The target is a single-stranded DNA binding protein from Dinophyceae with an Ssb-like OB fold, and the sequence used here may be just one domain of it.

Target sequence: MASQSSTFVKVASIRPDSVHVNAIVKVLSCEAKLQCFVEGGDLSNASRFSRLVVGDETGTVMLQIGIQHHKLCDPGATVVLRGAHVETFCGQIRLGLGRWGRLTPVEDAAFVPNTSNDISAVDYALVAT

The binder is an antibody Fv, with VH and VL each numbered sequentially rather than by an antibody scheme.

Starting design: VH: EVQLQQSGAELVKPGASVKLSCTASGFDVTDYYIHWVKQRPEKGLEWIGRIYSLLGTIKYDPKFQDKATITADTSSNTAYLQLSSLTSEDTAVYYCAGSEELHLEYWGQGTTLTVSS VL: DIQMTQSPASLSASVGETVTITCRASGNIDGYLAWYQQKQGKSPQLLVYNADFLADGVPSRFSGSGSGTQYSLKINSLQPEDFGSYYCQHSYTYPWTFGGGTKLEIK

The predicted pose of the binder on its target:
């Protein structure tokens, strides 16, 4: 069994090639969304999800979670994110849970999110070439 | 696979203390909240409290705040429930349960505590 | 503290019947509600979370519903393995509290 380090990172250190992201973040916003699958294109099977902006004292990032987790996304909440993956949408990064990612609500943390550094606003698609 | 193994049945005298254990396997105890739940036949299920050992945070139902002490030892991957000043009202089955979110997904097998002279 | 009032306290039904168990919260719990099944001599098992999402492996004959202060668990077409005790539980605020339970017995 691999030693799955509980190494926690800060939002500003997340990059397009990051894997198994663990972070403690606050929810800044949460919005219910409907997304159809680009490949297969069946809107009747479209995933309902919540789009969050989450952050810590180093920056903010977009996070998408399945609707079954919708009780965890109230603005102002603090959550522990474990095993999240990075995905690219229109050249910009966002986090998702996938089948291995977990989200756990916790009591408020003392830090104040840094809204001046939105790492989801960076366009990596043109820079990575 | 997440499993919670609880310590064996206890028979103790009134006025004593007891420390019940709940050992996690298949995961680190820091990955989950560990809750404690009391069950007496005519009282149903009562939530005692919980610990989140990653951050060291603990919450109790006020009814149990002077009765129960919840701790964890991350090196042994074990959570504990200590009950003090035992009376016959403490005779019950005690469960530990694990949660990632806002519900109790994983349950231990329960520990029967009997308080008797 | 939010108190959960569960009804009925006991219920007798035959295999193949449909039953409904209800929980009322003393204040709004906004869908932060779970349902558990406990068979005799066993630990509770999660059936439903967030009011209406089935836990993994739970048969589709179970369904949860409700909002605000009123919630229900419905069991369609009862099977022999469904008899036991059922508990609701809110997680809206601490302390978390359980309903008083419903004992479902074979008629």

The target's site includes a strand surface bearing Val80, Arg82 and Arg102 through Pro105, a helix carrying His70, Lys71 and Leu72, and loop residues such as Phe8, Gln68, Val106 and Glu107. All structures and outcomes here come from computational prediction, with nothing measured. The starting design is the first lead, and each mutant is built on and compared with the current lead.

## Mutant 1: VH 31 and 52, VL 32

Combining VH D31F, VH Y52F and VL Y32S likely disfavors complex formation strongly. In the lead, VH Asp31 forms a salt bridge with target Arg82, VH Tyr52 hydrogen-bonds to that arginine, and VL Tyr32 engages target Lys71 and Asp74. The mutant cannot be placed reliably on the target, and no single substitution can be blamed. The starting design stays.

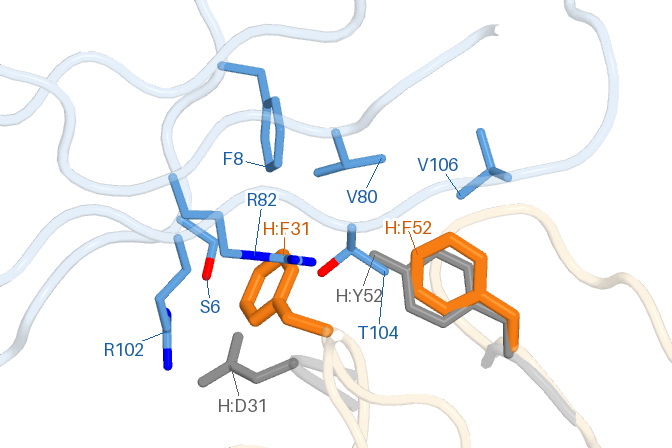
VH Y52F and D31F are laid onto the earlier pose near target Val80, Arg82 and Thr104, with old side chains gray, new ones orange and target residues blue. The close-ups each come from a single predicted structure, whose polar contacts are dashed; a bond that most other predictions lack is treated as absent in the text.

## Mutant 2: VH 102

Basically, VH L102S leaves predicted binding where it was. Leu102 in CDR-H3 rests against target Leu72 and Pro105, whereas the small serine makes no lasting contact. Leucine apparently contributes little, or minor shifts elsewhere offset its loss. The lead is unchanged.

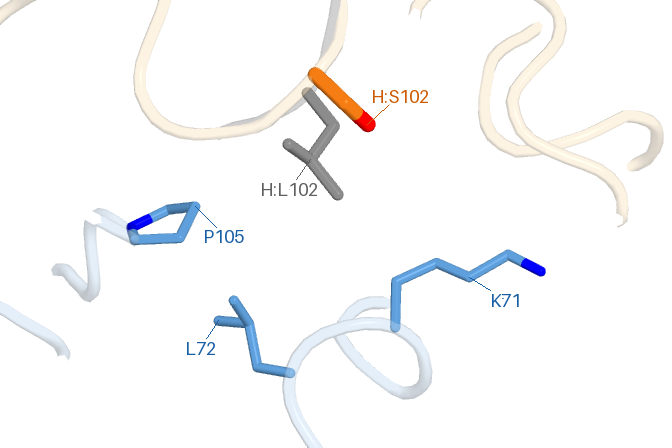
VH L102S is shown with target Lys71, Leu72 and Pro105.

## Mutant 3: VH 102

The predicted effect of VH L102Y on affinity is beneficial. Tyrosine keeps leucine's contacts with target Leu72 and Pro105 and also reaches Lys71. A broad ring can lie along a lysine's hydrocarbon stem, which may outweigh losses such as VL Tyr32's hydrogen bond to the Lys71 backbone. This mutant becomes the current lead.

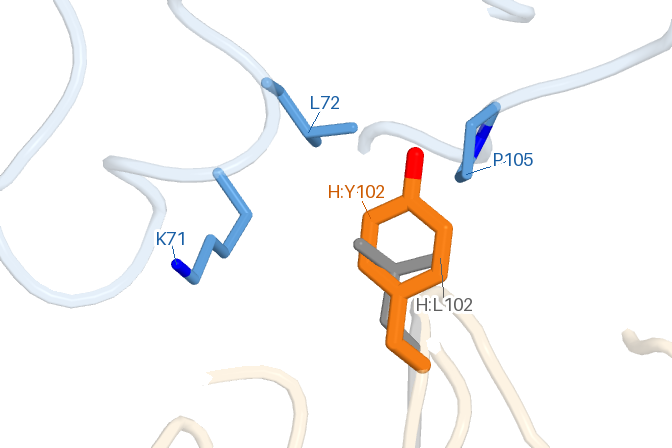
VH L102Y is shown with target Lys71, Leu72 and Pro105.

## Mutant 4: VH 102

VH Y102Q likely weakens the complex considerably. Glutamine keeps target Pro105 but lets go of Lys71 and Leu72. VL Tyr32 regains its hydrogen bond, yet this seems a poor substitute for the ring's packing. Tyr102 stays.

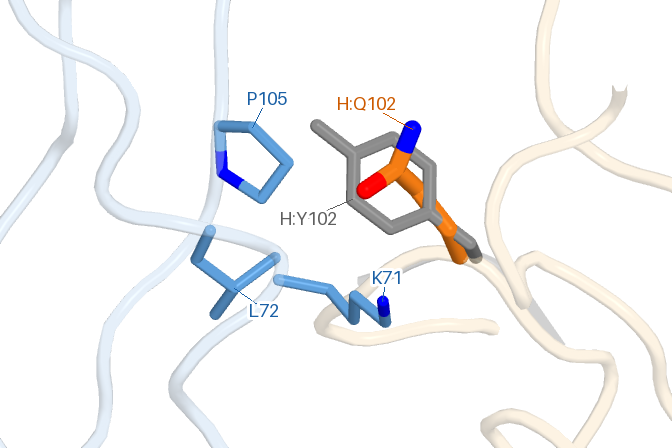
VH Y102Q is shown with target Lys71, Leu72 and Pro105.

## Mutant 5: VH 101

VH E101P pushes predicted binding downward. Proline still lies against target Leu72 and Pro105 but cannot make glutamate's hydrogen bond to His69. Neighboring VH Glu100 also loses its backbone hydrogen bond to target Thr104, suggesting that the rigid proline reshapes CDR-H3. Glu101 is kept.

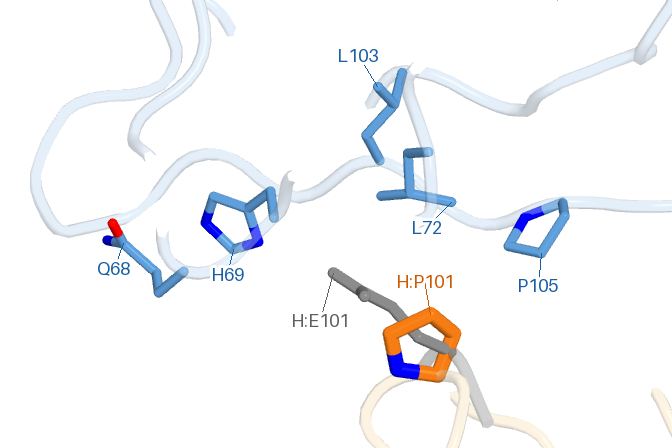
VH E101P is shown with target His69, Leu72 and Pro105.

## Mutant 6: VH 31 and 100, VL 93

Together, VH D31W, VH E100L and VL T93N are expected to benefit affinity. VH Trp31 trades a salt bridge to target Arg82 for packing against Arg82 and Arg102. VH Leu100 gives up the salt bridge to Arg102 but keeps the packing and the backbone bond to Thr104. VH Thr30 adds a hydrogen bond to Arg82, while VL 93 stays clear of the target.

Covering the arginines may compensate for the lost charge pairs, though the credit cannot be divided. All three substitutions enter the lead.

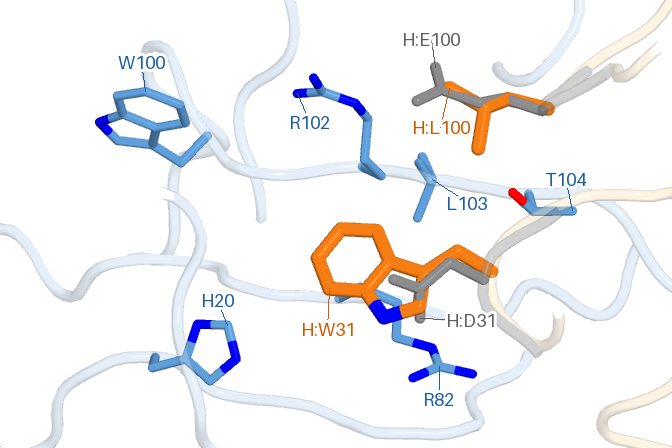
VH E100L and D31W are shown with target Arg82, Arg102 and Thr104.

## Mutant 7: VH 102

VH Y102E likely works heavily against complex formation. Where tyrosine spans target Lys71, Leu72 and Pro105, glutamate only grazes Pro105. No salt bridge forms with the lysine, so this spot appears to reward a ring over a complementary charge. The substitution is dropped.

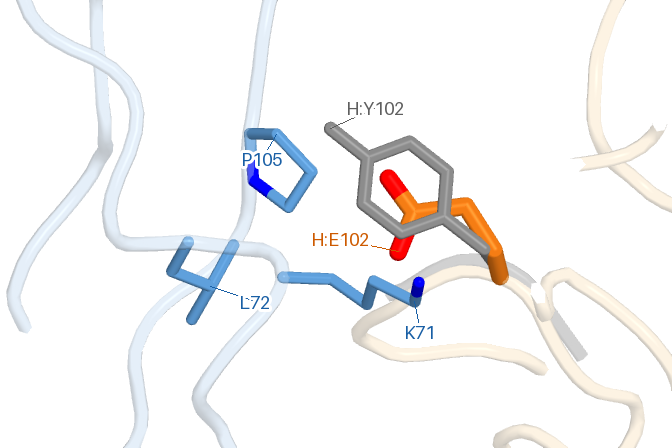
VH Y102E is shown with target Lys71, Leu72 and Pro105.

## Mutant 8: VH 102

Basically, VH Y102W moves predicted binding neither up nor down. Tryptophan covers the same target Lys71, Leu72 and Pro105, suggesting that an aromatic face matters more than tyrosine's hydroxyl. The lead keeps tyrosine.

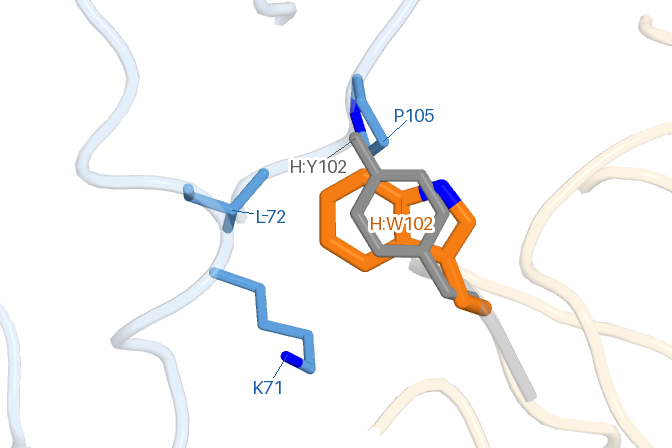
VH Y102W is shown with target Lys71, Leu72 and Pro105.

## Mutant 9: VH 33

The expected effect of VH Y33R on affinity is severely detrimental. Tyr33 in CDR-H1 lies against target Thr104 and hydrogen-bonds to the Pro105 backbone. Arginine preserves that bond but shifts its packing to Pro105, and VH Lys59 loses a salt bridge with target Glu107. A flexible, charged chain may fit this strand less well than a flat ring. Tyr33 stays.

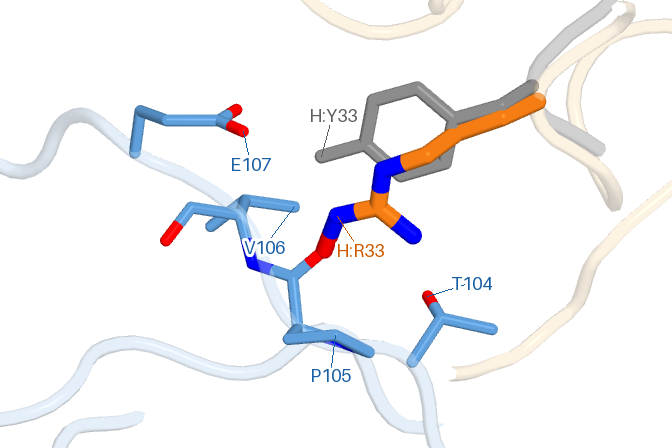
VH Y33R is shown with target Thr104, Pro105 and Glu107.

## Mutant 10: VH 55

VH L55F likely leaves complex formation unaffected. Leu55 in CDR-H2 touches target Val106, and phenylalanine extends to Ile24 and Val80 as well. Either hydrophobic side chain seems adequate, and extra contacts do not guarantee a gain. Leucine remains.

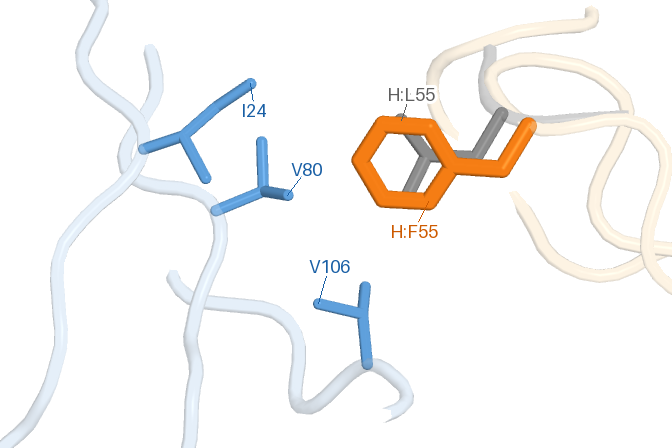
VH L55F is shown with target Ile24, Val80 and Val106.

## Mutant 11: VH 31

VH W31E barely shifts predicted binding. Tryptophan lies against target Arg82 and Arg102, while glutamate packs against the former and forms a salt bridge with the latter. VH Thr30 loses its added hydrogen bond. Ring packing and charge pairing appear to be comparable solutions here, and Trp31 is retained.

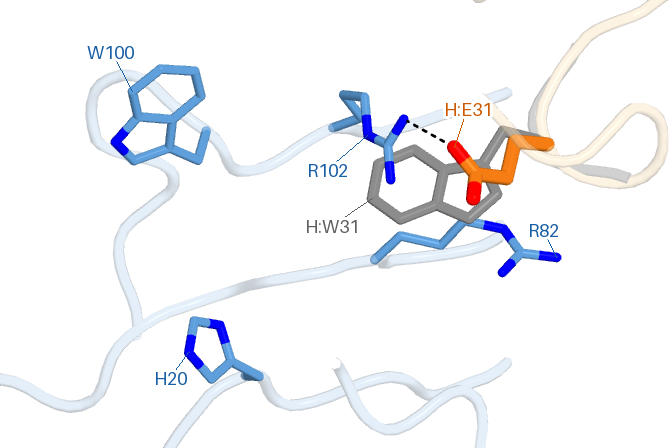
VH W31E is shown with target Arg82 and Arg102.

## Mutant 12: VH 30, VL 32 and 49

For VH T30H with VL Y32E and VL Y49P, the predicted effect on affinity is very harmful. In the lead, VH Thr30 hydrogen-bonds to target Arg82, and VL Tyr32 and Tyr49 rest on Lys71 and Gln68, respectively. The mutant yields no dependable pose. Removing the rings or putting proline into the framework could be responsible, but neither is isolated. None of these substitutions is kept.

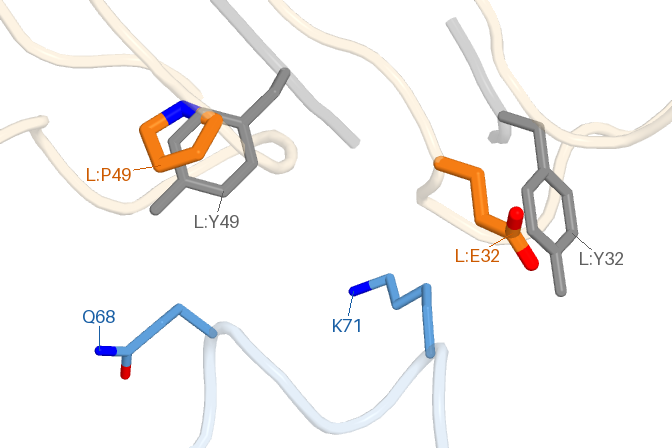
VL Y32E and Y49P are shown with target Gln68 and Lys71.

## Mutant 13: VL 49

VL Y49F likely makes little difference to complex formation. Either ring at this framework position sits against target Gln68, so the hydroxyl appears dispensable. The current lead stands.

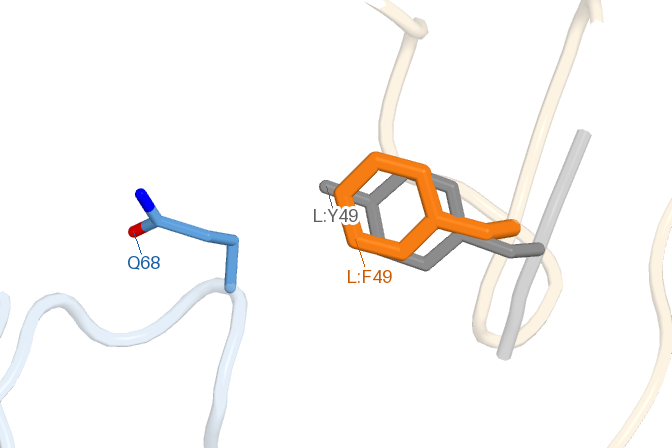
VL Y49F is shown with target Gln68.

## Mutant 14: VH 54

Basically, VH L54V lowers predicted binding. Leu54 in CDR-H2 nestles against target Phe8 and Val80, whereas valine only brushes Phe8 and Arg82. VH Thr30 also loses a hydrogen bond to Arg82. Valine is probably too short to fill this hydrophobic patch, and leucine stays.

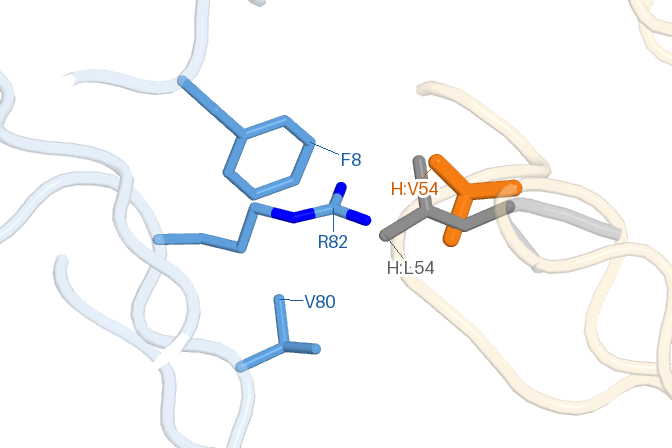
VH L54V is shown with target Phe8, Val80 and Arg82.

## Mutant 15: VH 100

The predicted effect of VH L100F on affinity is favorable. Like leucine, phenylalanine packs against target Arg102 and keeps the backbone hydrogen bond to Thr104. VH Phe27 now meets Arg102 too, and VH Glu101 settles against His69. An aromatic face may suit arginine's flat, positive end through a cation–π interaction. This mutant becomes the current lead.

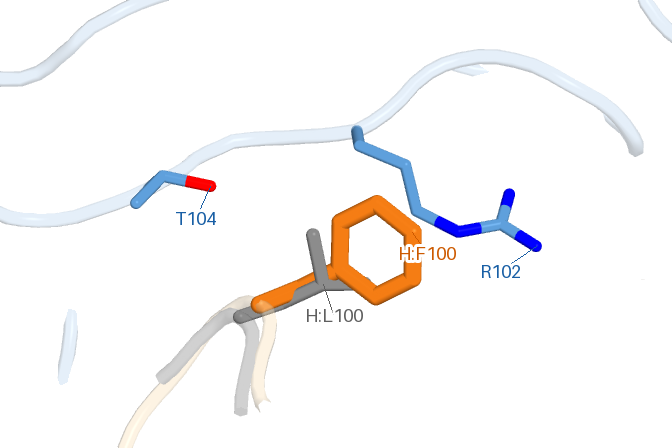
VH L100F is shown with target Arg102 and Thr104.

## Mutant 16: VH 33 and 102, VL 31

VH Y33S, VH Y102D and VL G31T together likely disfavor complex formation. VH Ser33 loses tyrosine's hold on target Thr104 and Pro105, and VH Asp102 gives up Leu72 and Pro105, scarcely reaching Lys71. VL Thr31 gains a hydrogen bond to Lys71, which glycine only skimmed, while VL Asn50 loses its bond to Gln68. The missing rings plausibly dominate, although the effects cannot be separated. The lead is unchanged.

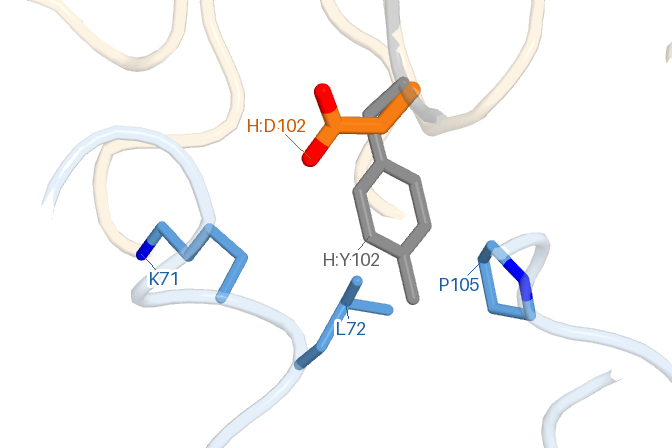
VH Y102D is shown with target Lys71, Leu72 and Pro105.

## What the target asks of a binder

The best design overall is mutant 15, carrying VH D31W, E100F and L102Y plus VL T93N. It is predicted to bind far better than the start, with a confidently modelled interface.

Final design: VH: EVQLQQSGAELVKPGASVKLSCTASGFDVTWYYIHWVKQRPEKGLEWIGRIYSLLGTIKYDPKFQDKATITADTSSNTAYLQLSSLTSEDTAVYYCAGSFEYHLEYWGQGTTLTVSS VL: DIQMTQSPASLSASVGETVTITCRASGNIDGYLAWYQQKQGKSPQLLVYNADFLADGVPSRFSGSGSGTQYSLKINSLQPEDFGSYYCQHSYNYPWTFGGGTKLEIK

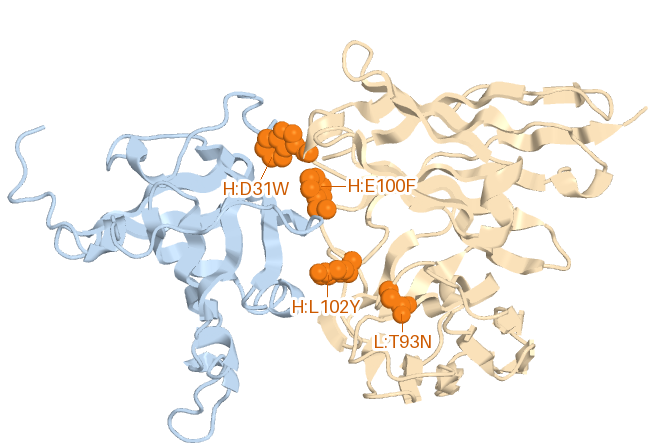
The final complex shows the target in pale blue, the binder in pale orange and side chains that differ from the start as orange spheres.

The predictions favor aromatic rings at the main contact points: tyrosine or tryptophan at VH 102 across target Lys71, Leu72 and Pro105, phenylalanine at VH 100 against Arg102, and tyrosine at VH 33 against Thr104. They also favor leucine at VH 54 for the Phe8 and Val80 patch, and glutamate at VH 101 for its hydrogen bond to His69.

There is more freedom at VH 31 (tryptophan or glutamate), VH 55 (leucine or phenylalanine) and VL 49 (tyrosine or phenylalanine). Keeping VH Thr30, VH Tyr52 and VL Tyr32 is prudent, though they were changed only in combinations.

The predictions argue against glutamine or glutamate at VH 102, arginine at VH 33, proline at VH 101 and shortening VH 54 to valine. Despite the site's lysine and arginines, an acidic side chain is not automatically a good match, and a well-placed ring is predicted to do as well or better.